Mutating a nanobody against a zinc-ribbon protein

The target is a zinc-ribbon domain-containing protein from a marine sediment metagenome.

Target sequence: MKCPECEKAGLKSTIYDPGGYFITAMCVQSFWDEDGKRHVHDGNWRTKSYSCSNGHRWSESWRPKCPTCGKGGERKIINHNAAPL

Starting nanobody, numbered sequentially along the chain: QVQLVESGGGSVQAGGSLRLSCAASGSLSSISMLGWFRQAPGKEREGVAALSSDQRTMYYANSVKGRFTVSLDNAKNTVYLQMNSLKPEDTALYYCAASWEFSYFIIFPDYWDYWGQGTQVTVSA

Here is the predicted structure of the unmutated complex.
């Protein structure tokens, strides 16, 4: 993994992983379809927050993909450097 | 102001369960996050689990994933930590904490505004 802001700027950095995650509290749908295949539609976003040795902060959010139909599986990056205090 | 009082700590063998309680009182309308930290001897205080006051978002440390569950009873203003499948590594002083603000970076203890006294959890092999 690389820091998104450092990669754009051509800088090297170390990445700090806080060792935990956030998750939303939505119901997960699980069922067997007419072909006997299991679906798991978990719409909950997991979010991990990172920082780098150059002081950048970002989060990666994702939700799992259904093993049968591929519903879900989105991933996004949220930049937290845009607003100085 | 906000007061936090923990209870439910104790000793248990590995594989066992405990439920910690934190009774919150005072000016609670401004609280955005409620959660649990722990500190083992010689280690830094670390975030364990937390929950937004609207109960829409939860935080868990990787070390407790699938074993611990945070919840809130709004009628009693009490936050819980259900701890299952306990391991000796879970031995620590557990603190309840509350914060005025939500942030994806509130894993740092200095970010939290109110703290309880702590309750000891000891897990023997």

All structures and binding outcomes here are computed, and none has been checked by experiment.

The first variant carries Y104L and Y111F, both in CDR3, and its predicted interaction gains strength over the starting design. Like the tyrosine, L104 rests against target F22 and T47 and hydrogen bonds through its backbone to target S49, so those contacts need no aromatic ring. Position 111 has no lasting contact either way. The contacts don't explain the gain, but both mutations are kept in the new incumbent.

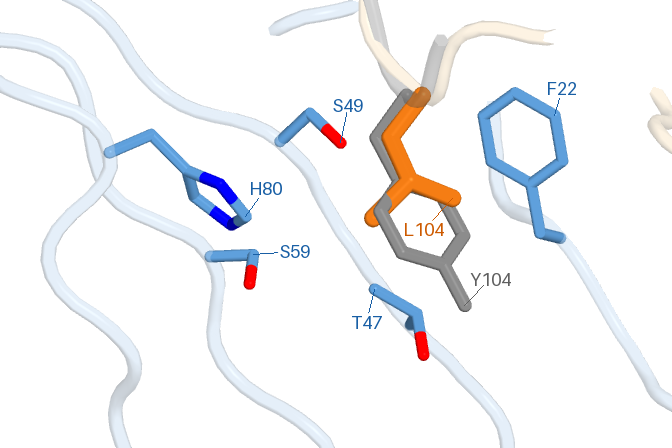
Y104L beside target F22, T47 and S49, with the old side chain gray, the new one orange and target residues blue. In every panel, a dashed line is a polar contact in that particular model; the text follows the consensus of the predictions, so the two can differ.

With R56V, T57M and Y59H in CDR2, predicted binding comes out far weaker than for the incumbent, and no reliable pose emerges. In the incumbent, R56 pairs its backbone with target A25, T57 leans on target F22, and Y59 covers target G20, Y21 and F22. Histidine is smaller and more polar, so it may cover that stretch poorly.

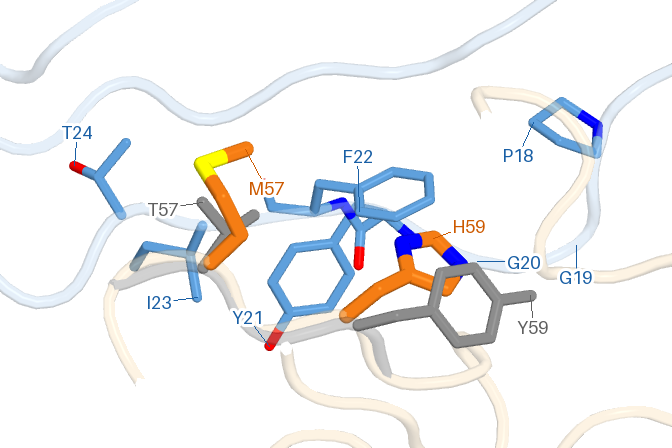
Y59H and T57M overlaid on the incumbent's pose, near target G20, Y21 and F22.

Should Y59F and L104A be made, recognition of the target is expected to deteriorate sharply. The model cannot place this variant with confidence. Phenylalanine lacks only the tyrosine hydroxyl, while alanine removes most of the side chain that meets target F22 and T47. Either loss could matter.

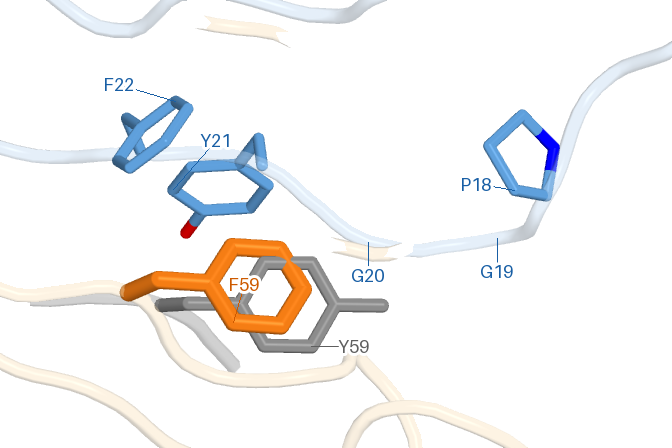
Y59F next to target G20, Y21 and F22.

Given Q55V, Y59I and L104V, modelled binding drops steeply, leaving no dependable pose. Binder Q55 only grazes target A25, but the other two positions both lie against target F22. Isoleucine and valine branch close to the backbone and may not reach as the ring and the leucine do.

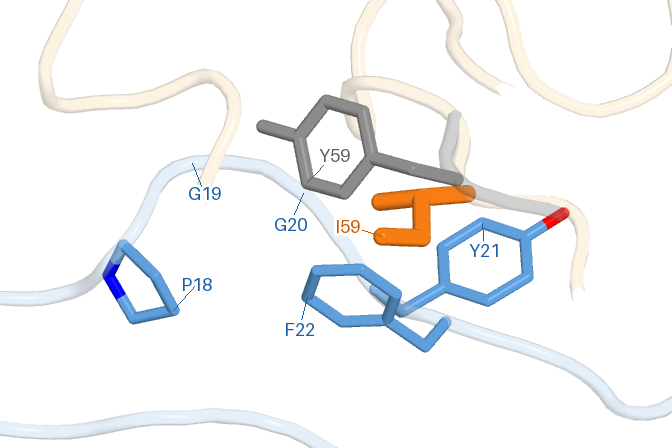
Y59I superimposed on the incumbent's pose, by target G20, Y21 and F22.

The R56M, T57S and S103Y variant shows greatly reduced predicted binding, and its placement is uncertain. Methionine could in principle keep the backbone bond to target A25. However, serine removes a methyl group from a residue lying on target F22, and tyrosine adds bulk where binder S103 just brushes that same ring. Both could disturb the fit.

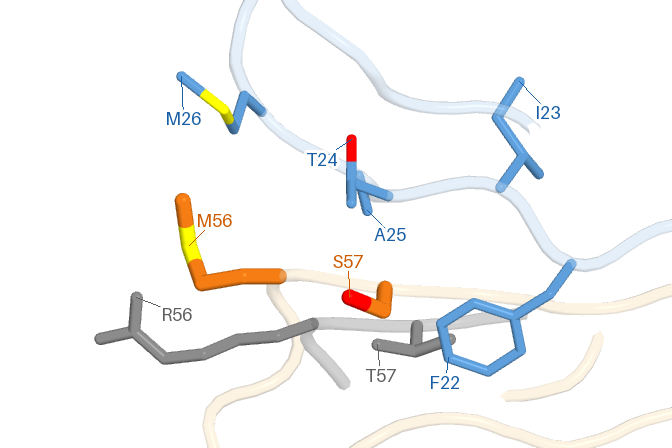
R56M and T57S near target F22, T24 and A25.

The interaction modelled for R56F, T57V and Y59D loses a great deal of strength against the incumbent, with no trustworthy pose. Valine keeps roughly the shape of threonine. Aspartate is the likelier culprit, since it offers a short, charged group to the target G20 to F22 stretch that an aromatic ring normally covers.

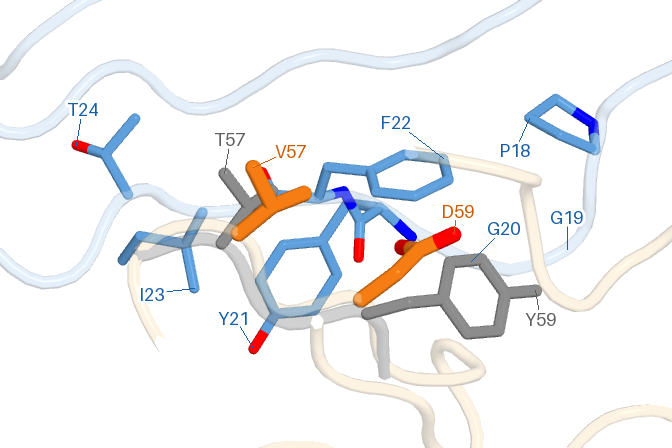
Y59D and T57V overlaid on the incumbent's pose, beside target G20, Y21 and F22.

With Y59F, L104I and I107P, computed binding comes out much weaker, and the binder finds no convincing position. The first two mutations look conservative, but both alter residues touching target F22. Binder I107 only skims target P18, though a proline there could restrict the shape of CDR3.

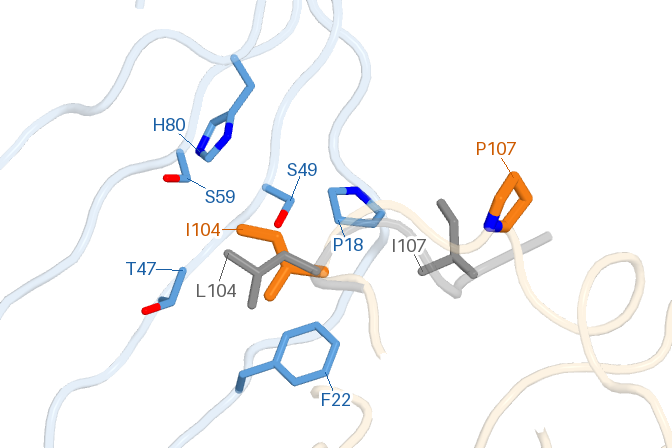
L104I and I107P with target P18, F22, T47 and S49.

Should R56K, T57S and Y59L be made, predicted recognition falls far below the incumbent's, again without a credible pose. Lysine keeps the charge and leucine is hydrophobic, yet the combination trims both CDR2 side chains that sit on target F22. Shape may count for more here than general chemical similarity.

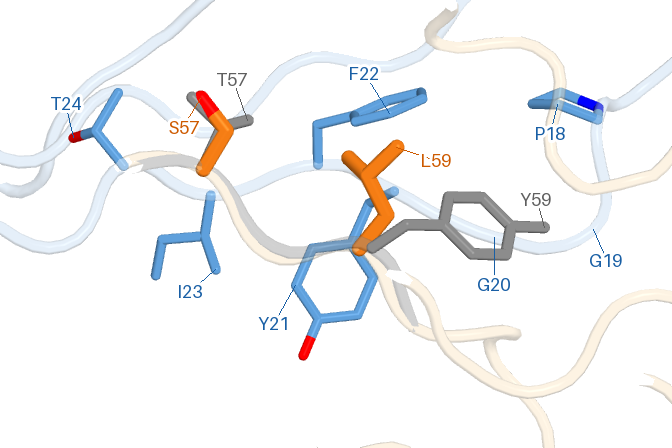
Y59L and T57S placed on the incumbent's pose, near target G20, Y21 and F22.

Predicted binding, given S103G, L104V and F105E in CDR3, drops heavily, and the pose is unresolved. Binder F105 normally lies against target S49, R57 and H80. Glutamate gives up that broad nonpolar face, valine shortens its neighbor, and glycine may loosen the loop.

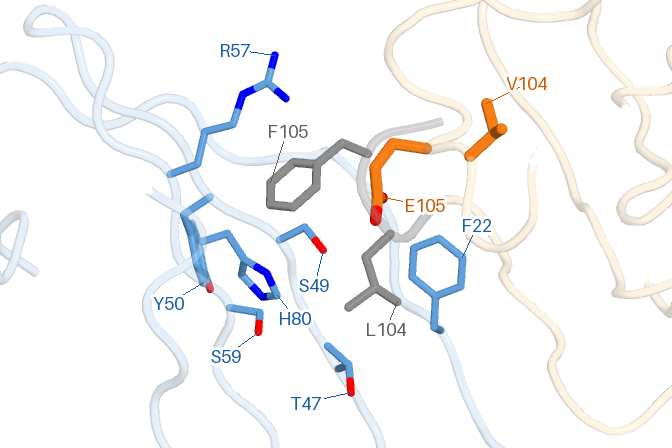
F105E and L104V overlaid on the incumbent's pose, among target F22, S49, R57 and H80.

The I107A, P109A and D113K variant shows improved predicted binding. The faint contact between binder 107 and target P18 disappears, and none of the three new residues holds a steady contact. An indirect effect on CDR3 shape or charge is possible, but the contacts give no answer. All three mutations carry forward into the new incumbent.

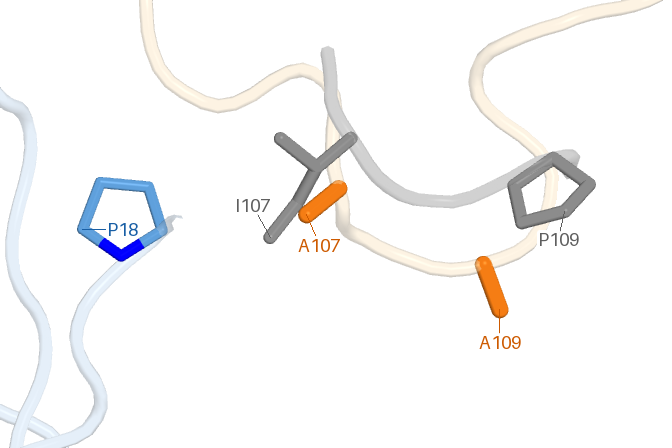
I107A and P109A with target P18.

The computed interaction for R56L, L104M and F105T loses much of the incumbent's strength, and no pose can be trusted. Beyond the change beside target A25, this puts a more flexible chain against target F22 and T47, and a small polar one by target R57 and H80. CDR3 may simply lose too much snug packing.

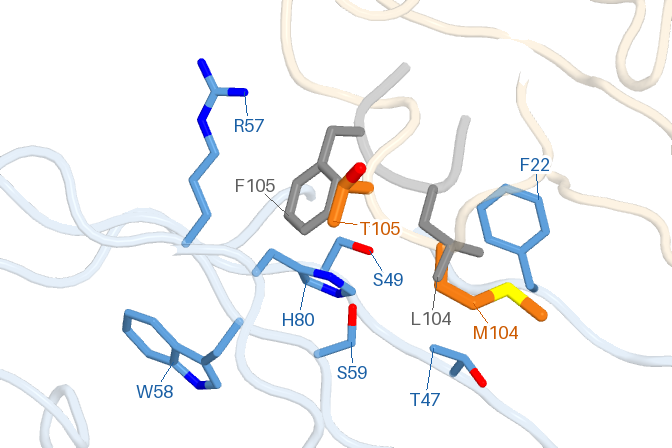
L104M and F105T near target F22, T47, R57 and H80.

With F105E and F108S, predicted binding comes out far weaker than for the incumbent. E105 does form a salt bridge with target R57, but it replaces the phenylalanine's packing on target S49, R57 and H80. Serine loses the light touch of binder F108 on target R57, and binder L104 loses both its contact with target T47 and its backbone bond to target S49. The charge pair apparently cannot pay for all that.

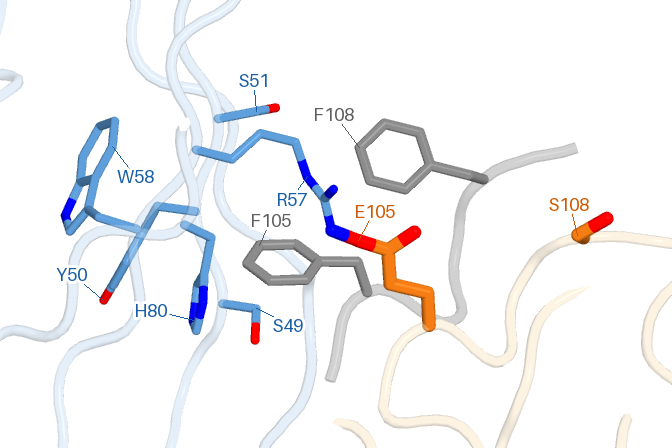
F105E and F108S beside target S49, R57 and H80.

Should Y59F, S103T and L104V be made, recognition is expected to worsen severely, with no well-defined pose. Each change is modest, but all three residues border target F22, so their effects may add up. Because Y59F again comes with a mutation at 104, the value of the hydroxyl remains unclear.

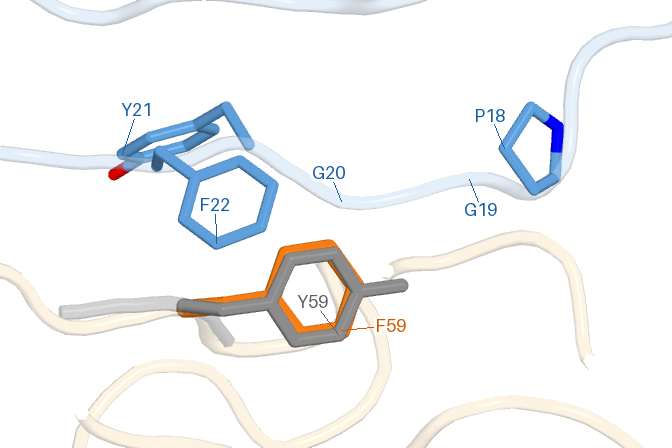
Y59F alongside target G20, Y21 and F22.

Given S103Y and F105I, modelled binding drops a long way and the placement becomes unreliable. Tyrosine may crowd target F22, or isoleucine may fit poorly where the phenylalanine meets target S49, R57 and H80. The pair cannot be separated.

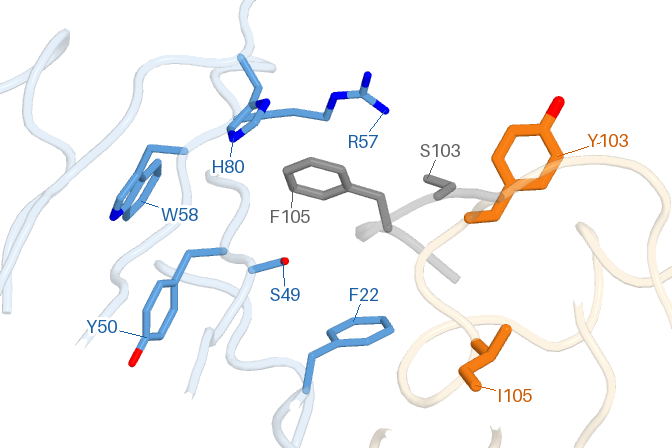
F105I and S103Y superimposed on the incumbent's pose, near target F22, R57 and H80.

The M58F, F105L and I106A variant shows greatly improved predicted binding. In CDR2, F58 keeps the backbone bond to target I23 and the packing on target A25, though not the packing on target I23. L105 still meets target R57 and H80 but leaves S49, and A106 still touches target F22. Binder A107 now reaches target P18 and F22, and binder F108 reaches P18, while binder Y60 stops packing on target Y21 and I23. Smaller side chains at 105 and 106 may let CDR3 settle closer, although no single mutation can take the credit. All three join the incumbent.

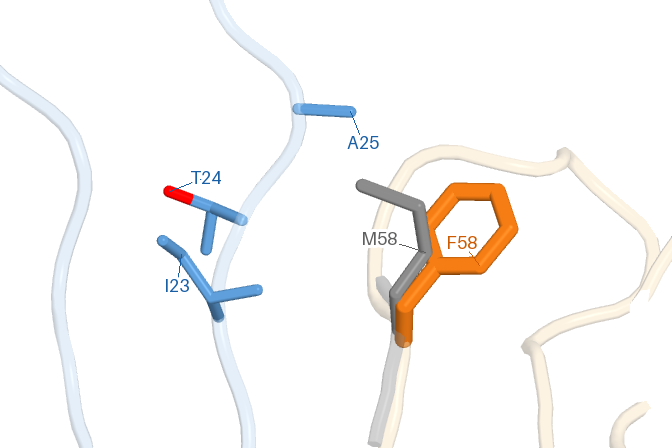
M58F beside target I23, T24 and A25.

The predicted interaction of the T57K, F58I and A106I variant loses considerable strength, and the pose shifts. K57 leaves target F22, which I106 still touches. I58 stays on target A25 but loses its backbone bond to target I23, which now pairs with binder Y60. Binder Y59 moves from target G20 and Y21 to T24, Y60 picks up target A25, and binder R56 loses its bond to A25. This suggests that the binder has slipped along the target strand.

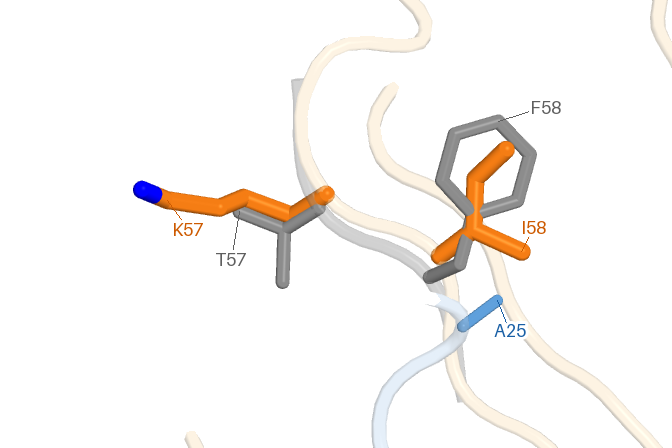
F58I and T57K near target A25, with the previous binder overlaid on the new pose.

The best design overall combines M58F, Y104L, F105L, I106A, I107A, P109A, Y111F and D113K. Its predicted binding is far better than at the start, and its interface is modelled with confidence.

Final sequence: QVQLVESGGGSVQAGGSLRLSCAASGSLSSISMLGWFRQAPGKEREGVAALSSDQRTFYYANSVKGRFTVSLDNAKNTVYLQMNSLKPEDTALYYCAASWEFSLLAAFADFWKYWGQGTQVTVSA

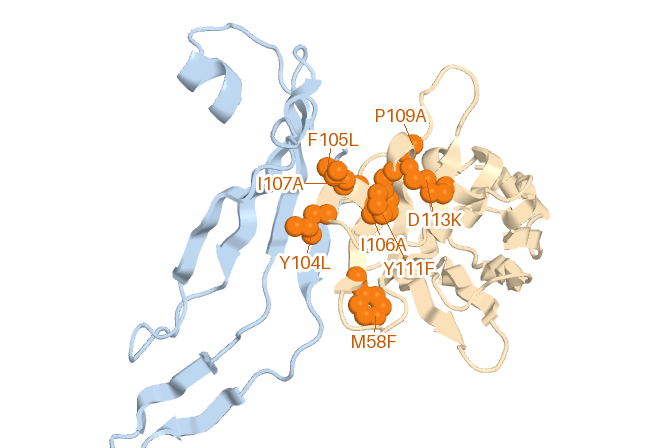
The final complex, with the target pale blue, the binder pale orange and the side chains that differ from the start as orange spheres.

The predictions favor a binder that pairs its backbone along the target's G19 to A25 stretch, using binder R56, F58, Y60 and N62, with K65 hydrogen bonding to target Y21. They also favor close packing around target F22 from small T57, aromatic Y59, L104 and alanines at 106 and 107. In the final model, Y59 also hydrogen bonds to the backbone of target G20, and the L104 backbone to target S49. Target R57 is met by hydrophobic L105, which also touches target H80, and by a salt bridge from binder D110. Binder F108 spreads across target Y16, P18, S49 to S51 and R57.

The predictions disfavor replacing T57 or Y59, enlarging S103, swapping L104 for alanine, valine, isoleucine or methionine, and putting glutamate, threonine or isoleucine at 105. Every one of those came with other mutations, so treat them as warnings about combinations, with no single residue proven responsible.